# A nanobody on the helical face of a DNA transformation protein

Let's begin with a nanobody resting against the helices of its target, a DNA transformation protein from Alphaproteobacteria. All structures here come from models, and all effects on binding are predicted from them, not measured.

The target sequence: MSISDADIAFAKELFAPLGGVTHRKMFGGICLYRDGDIFALVSSEGQIYLKALGNVASTMADDGSSQFHNMPYWSLPDSALDDPEAACDLARISMASLS

The starting nanobody: QVQLQESGGGLVQAGGSLRLSCAASGNTSNISIMGWYRQAPGKERELVASITRSGFAVYADSVKGRFTISRDNAKNTVYLQMNSLKPEDTAVYYCAALDSLYTGPFDLYRGEGLYWGQGTQVTVSS

Computed backbone of the complex, before any changes:
Amino acid sequence: MSISDADIAFAKELFAPLGGVTHRKMFGGICLYRDGDIFALVSSEGQIYLKALGNVASTMADDGSSQFHNMPYWSLPDSALDDPEAACDLARISMASLS
Amino acid sequence: QVQLQESGGGLVQAGGSLRLSCAASGNTSNISIMGWYRQAPGKERELVASITRSGFAVYADSVKGRFTISRDNAKNTVYLQMNSLKPEDTAVYYCAALDSLYTGPFDLYRGEGLYWGQGTQVTVSS
Repeated sequence: MSISDADIAFAKELFAPLGGVTHRKMFGGICLYRDGDIFALVSSEGQIYLKALGNVASTMADDGSSQFHNMPYWSLPDSALDDPEAACDLARISMASLS
Repeated sequence: QVQLQESGGGLVQAGGSLRLSCAASGNTSNISIMGWYRQAPGKERELVASITRSGFAVYADSVKGRFTISRDNAKNTVYLQMNSLKPEDTAVYYCAALDSLYTGPFDLYRGEGLYWGQGTQVTVSS
């Protein structure tokens, strides 16, 4: 199974306010980059995950986010799927956790 | 640009409480993440808590369970409720904000890329 064009378009539109967002198709899904740095992935089923470490990752887990396999990617809360401002703010704070 | 004005600092005995407020003014339409940082004498500035527009909050381990960050988007104001204060919490507390249009380097923990208030002193006596 592979990601649909609709799922790709949705994810790119959701994060477009970040600026500088690109993607690469990888293994049935996509990886999302901001200015060349990976910050998210979208699975073949269309689930969006943010790369996060530290207290950001633990807070996402406590709030009910699922981890993508055993990798540092945590599912975007459903409340953010219709709210690009919320999704982008969460992406900004999760990206900042990686430094 | 954006101006941040803190209030609510002061002197309090250990075990007491304080509530800090920070009002943003100027070009506030693009304020994204807001937060509180602190700097004790001879130490580096450290993150205390940060919060997104939707209310996602992250805390330093040293303050979890004692401090609560909250935000009123209509007033462009962020609050820090500080309970069970300890002498180790003594510091200048700085409000900080991220402009969503900022494209330069951003570091949540060091505070790079943020606008800053002038700070408010919190002193916790034993």

Residues are numbered sequentially along each chain, without an antibody scheme. In the binder's CDR2, Phe56 lies on a largely nonpolar patch formed by target Val56, Thr59, Met60, Leu90 and Ile93, while binder Arg53 pairs with target Glu85 and Asp89. CDR1 meets target Asp89, Arg92 and Ile93, and CDR3 follows that helix out to Ala96 and Ser97. We compare each design with the baseline, the best design so far, which for now is this one.

## Along the helix from Glu85 to Ser97

We start with L108F in CDR3, where the binder's leucine rests against target Ile93. This design ranks lower. It yields no reliable pose, so we can only suppose that a rigid ring fits here less easily than leucine.

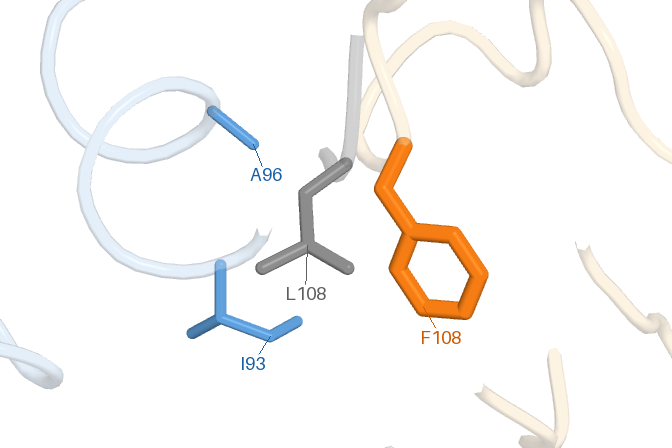
L108F beside target Ile93 and Ala96, with the old side chain in gray, the new one in orange and target residues in blue. Only one of the repeated predictions is pictured each time, with dashes for its possible hydrogen bonds; the description keeps to bonds found in a majority of the models.

Next comes S32G, at a CDR1 serine that hydrogen-bonds to target Asp89. The modelled interface deteriorates sharply, and the binder's placement becomes uncertain. It is tempting to blame the missing hydroxyl, but glycine also frees the backbone, and a looser loop could be the cause.

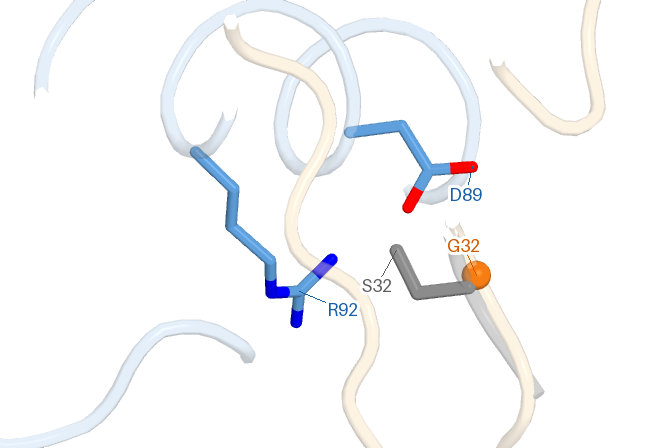
S32G laid onto the baseline pose, near target Asp89 and Arg92.

Now take I33F/R53H/L108M. Binder Ile33 touches target Arg92 and Ile93, binder Arg53 forms salt bridges with Glu85 and Asp89, and binder Leu108 meets Ile93. Together these mutations are expected to hurt badly, and no dependable pose emerges. Histidine, short and mostly neutral, would probably give up the salt bridges, though we cannot separate its effect from the others.

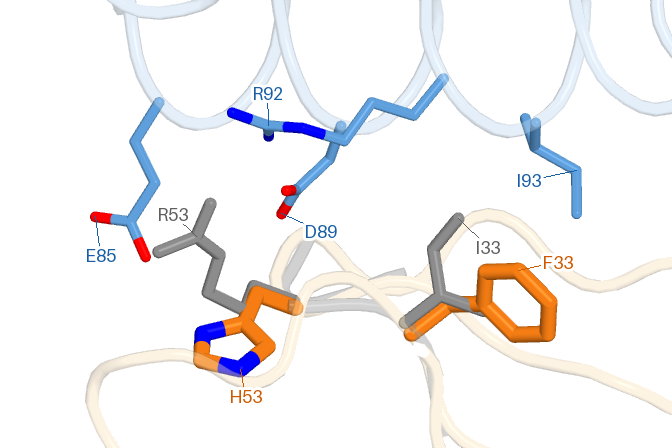
R53H and I33F with target Glu85, Asp89, Arg92 and Ile93.

## The nonpolar patch and its rim

F56Y/L98F/S100L adds a hydroxyl to the binder's ring on the nonpolar patch. It also enlarges binder Leu98, which leans on target Arg92, and Ser100, which only grazes it. The design ranks far lower, with no trustworthy contacts to inspect. Burying a hydroxyl may be costly, or the larger CDR3 residues may crowd the arginine.

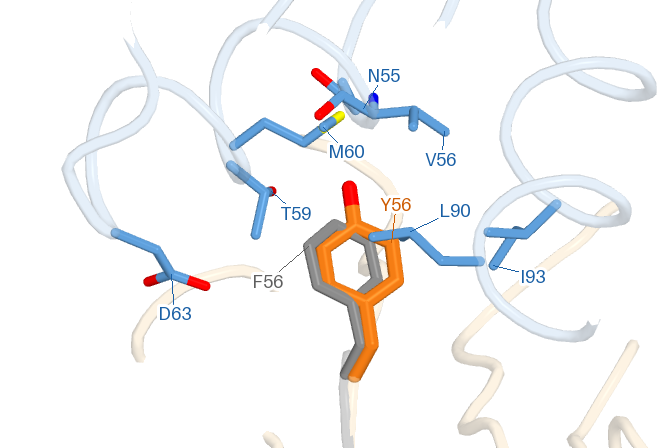
F56Y superimposed on the baseline pose, among target residues including Val56, Thr59, Met60, Leu90 and Ile93.

In R53Y/F56W/Y109F, we change the binder's salt-bridging arginine, its ring on the patch, and the tyrosine lying against target Ser97. The modelled interaction gets much weaker, and the pose is unresolved. Lost charge pairing and an oversized tryptophan are both plausible causes.

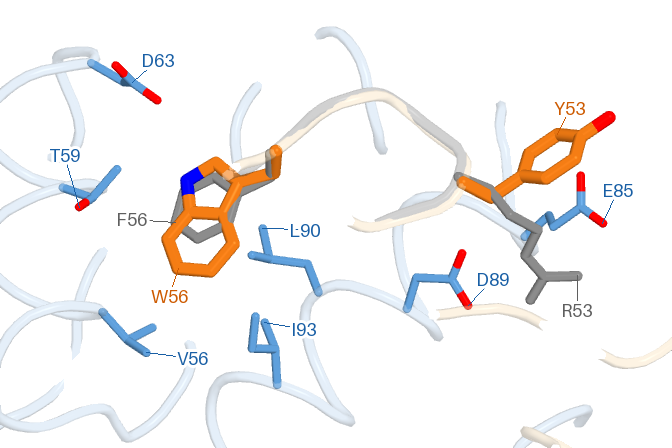
F56W and R53Y laid onto the baseline pose, with target residues including Val56, Glu85, Asp89 and Ile93.

What about T52Y/F56L/D107H? Binder Thr52 sits against target Asp89 and Ile93, Phe56 covers the patch, and Asp107 brushes target Ser99. This combination ranks far below the baseline and has no well-defined placement. Leucine may cover too little of the patch, while tyrosine may not fit the threonine's space.

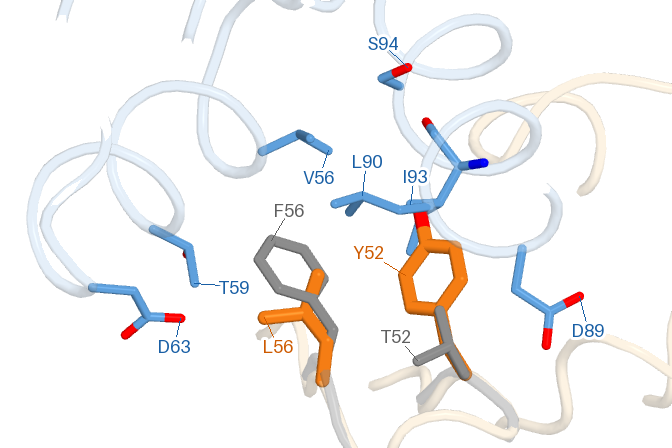
F56L and T52Y overlaid on the baseline pose, near target Val56, Thr59, Asp89, Leu90 and Ile93.

V58Y changes just the CDR2 valine that touches target Asn55 and Val56. It is expected to hurt a great deal. Without a reliable pose, our best guess is that this edge of the patch has room for a compact side chain but little more.

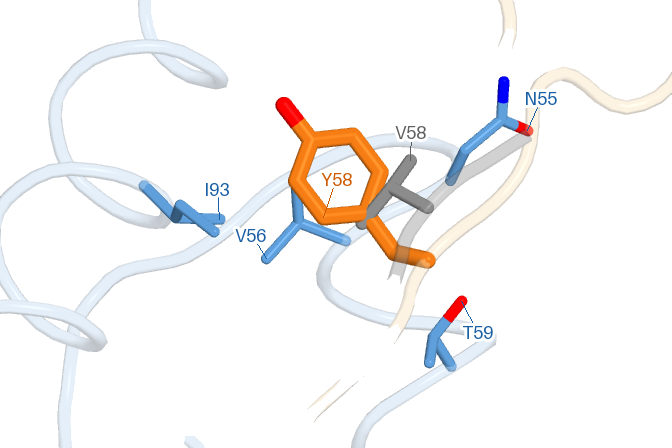
V58Y with target Asn55, Val56, Thr59 and Ile93.

With I33W, tryptophan replaces the binder isoleucine nestled against target Arg92 and Ile93. The modelled interface deteriorates severely. The new contacts are uncertain, but so large a ring could hold CDR1 away from the helix.

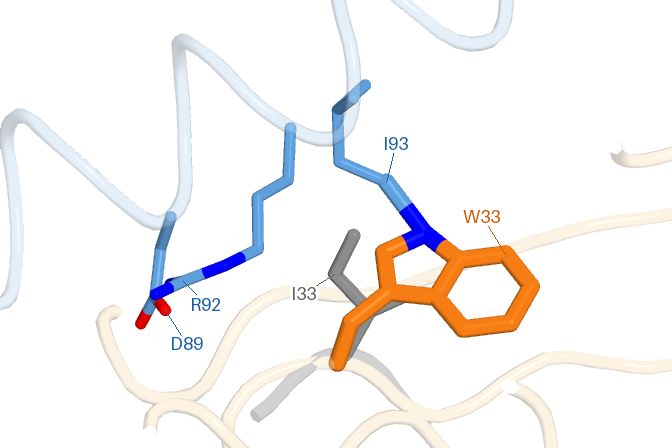
I33W beside target Asp89, Arg92 and Ile93.

S54D alters a CDR2 serine that scarcely reaches target Ala86. Here the modelled interaction gets far weaker, and the binder finds no convincing position. Target Glu85 and Asp89 are nearby, so repulsion of the added negative charge is a reasonable inference.

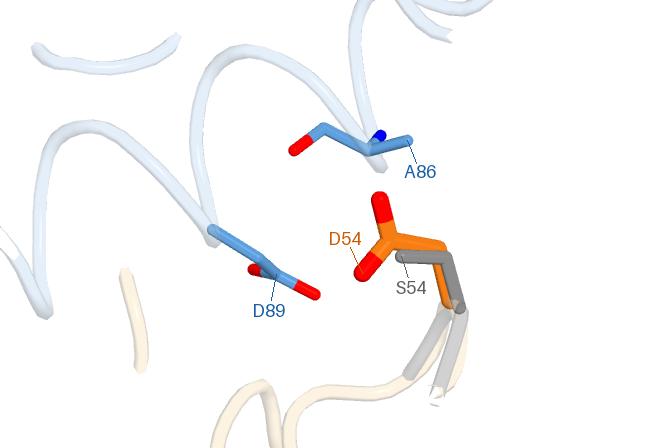
S54D placed on the baseline pose, with target Ala86 and Asp89.

Consider F56T/V58Y/Y109H, which changes the binder's contacts with the patch, with target Asn55 and Val56, and with target Ser97, respectively. It ranks much lower and gives no dependable pose. V58Y is damaging alone and might be enough to explain this, although threonine would probably also leave much of the patch uncovered.

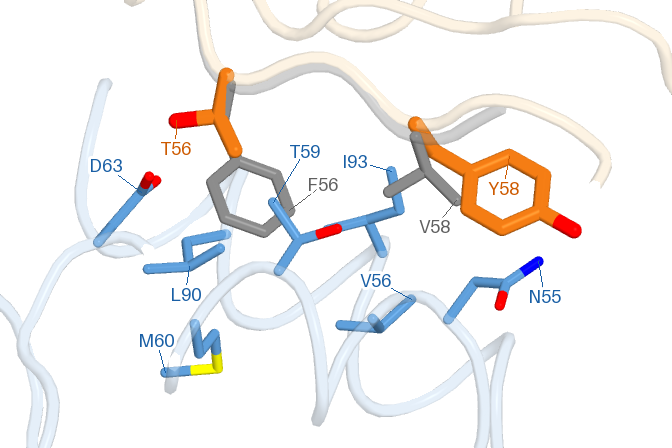
V58Y and F56T laid onto the baseline pose, with target residues including Asn55, Val56, Met60 and Ile93.

## CDR3, the helix end and the region around Arg34

Still working from the starting design, we come to L108K, which swaps the binder leucine on target Ile93 for a flexible, charged lysine. The modelled interface improves greatly, and this becomes the baseline.

The lysine itself only skims target Ala96 and Ser99. Elsewhere, binder Thr103 and Gly104 gain backbone hydrogen bonds to target Arg34, so the benefit may come from CDR3 settling differently. Notice that binder Ser32 loses its hydrogen bond to Asp89, which suggests that this bond alone does not explain the S32G result.

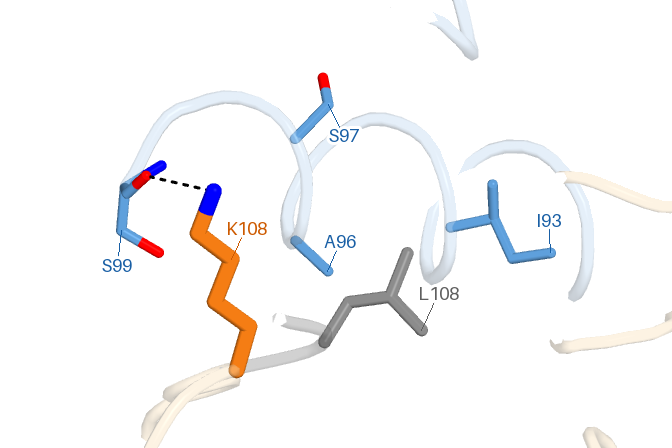
L108K with target Ile93, Ala96, Ser97 and Ser99.

On that background, L98F replaces the binder leucine lying against target Arg92. This mutation is expected to hurt, so the leucine stays. The phenylalanine keeps no consistent contact with the target, perhaps because its flat ring cannot settle where the branched side chain does.

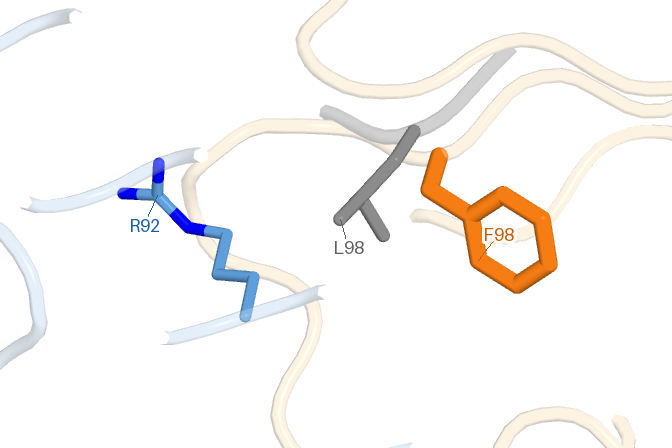
L98F next to target Arg92.

P105I changes a CDR3 proline in marginal contact with target Arg34. The modelled interaction gets stronger, and the baseline now carries P105I/L108K.

The isoleucine rests on target Ala96. Meanwhile, binder Leu98 loses its contact with target Arg92, and the backbone hydrogen bonds from binder Ser100 to Arg92 and from binder Thr103 to Arg34 disappear. The new nonpolar contact, or release from proline's backbone constraint, may outweigh those losses.

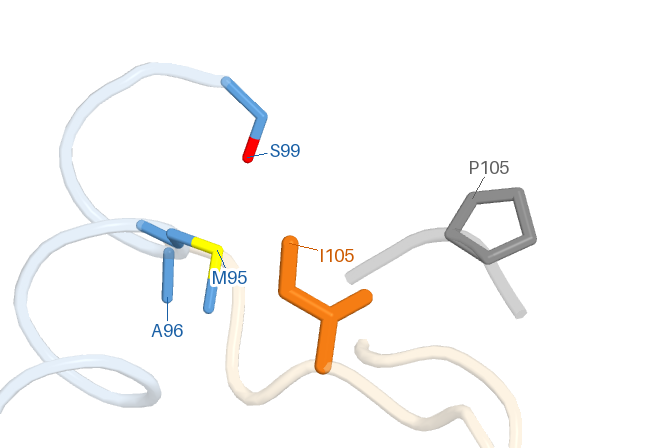
P105I with the earlier binder laid onto the new pose, near target Met95, Ala96 and Ser99.

Now look at T28I/T103R/K108L. In the baseline, binder Thr28 and Lys108 have no lasting target contact, and Thr103 just brushes target Arg34. The design ranks higher, and all three mutations go into the baseline.

Binder Arg103 lies against target Gly19 and forms a salt bridge with Asp35, despite the like charge of nearby Arg34. The restored Leu108 touches target Ile93 and Ala96, with a backbone-to-backbone hydrogen bond to the latter. Binder Ile28 makes no stable contact. Binder Leu98 and Ser100 regain their hold on target Arg92, and Ser54 settles against Ala86, while Ile105 loses its packing on Ala96.

The salt bridge is an appealing explanation, but no design isolates it. Nor can we tell whether restoring leucine helps in this altered loop or is a cost that the other mutations cover.

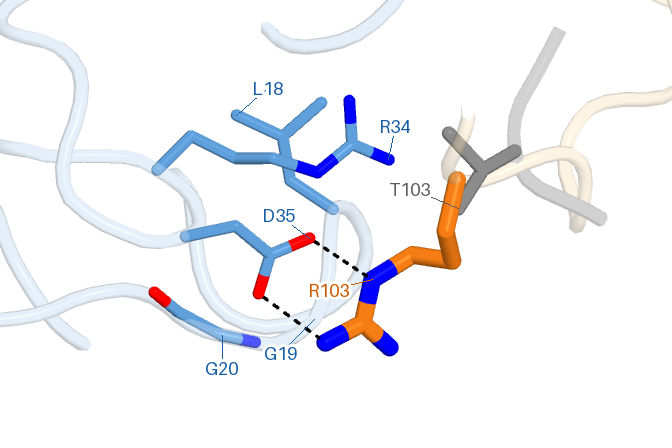
T103R with target Leu18, Gly19, Gly20, Arg34 and Asp35.

D107S removes the charge from a binder residue that now rests on target Ser99. The modelled interface is essentially unchanged, and we keep the baseline. The serine makes only glancing contact with target Ala96 and Ser99, suggesting that the aspartate contributes little overall.

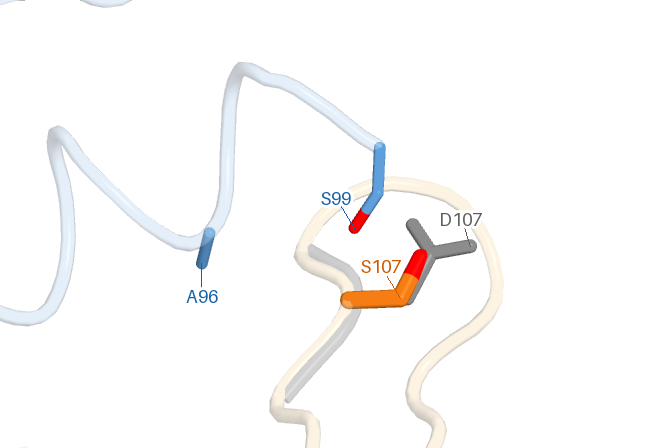
D107S near target Ala96 and Ser99.

D107T puts a branched, neutral side chain in place of that same aspartate against target Ser99. It ranks about level with the baseline and is not carried forward. Threonine keeps the Ser99 contact, while binder Tyr109 trades packing on target Ser97 for added hydrogen bonding to Asn55. The position seems tolerant of small polar residues.

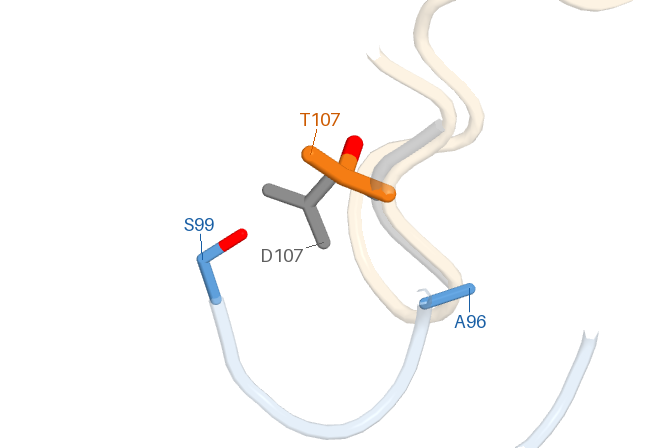
D107T near target Ala96 and Ser99.

## The whole interface

The best design overall is T28I/T103R/P105I relative to the start, with position 108 back at leucine. It ranks far higher than the starting nanobody, and its interface is predicted with confidence.

Its sequence: QVQLQESGGGLVQAGGSLRLSCAASGNISNISIMGWYRQAPGKERELVASITRSGFAVYADSVKGRFTISRDNAKNTVYLQMNSLKPEDTAVYYCAALDSLYRGIFDLYRGEGLYWGQGTQVTVSS

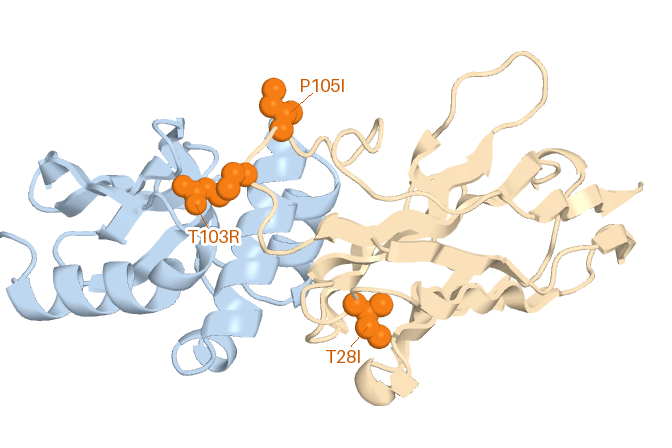
The final complex, with the target in pale blue, the binder in pale orange and the side chains changed by T28I/T103R/P105I as orange spheres.

So what does this target want from a binder? The predictions favor nonpolar cover for the patch around target Val56 and Ile93: phenylalanine at binder position 56, flanked by compact Ile33, Thr52 and Val58. Every design replacing Phe56 ranks far lower, though each carries other mutations too. Near target Glu85 and Asp89, the favored arrangement is a positive Arg53 with small, neutral serines at binder positions 32 and 54.

In CDR3, the predictions favor leucine at 98 against target Arg92, isoleucine over proline at 105, and a loop that reaches target Arg34 and Asp35. The best design gets there through the backbone of Tyr102 and the charge of Arg103, while its Phe106, Leu108 and Tyr109 cover the helix end. The choice between leucine and lysine at binder position 108 may depend on the surrounding loop, and 107 accepts aspartate, serine or threonine about equally.

The predictions argue against the aromatic replacements tried at binder positions 33, 58, 98 and 108, against glycine at 32, and against a negative charge at 54, beside the target's acidic residues.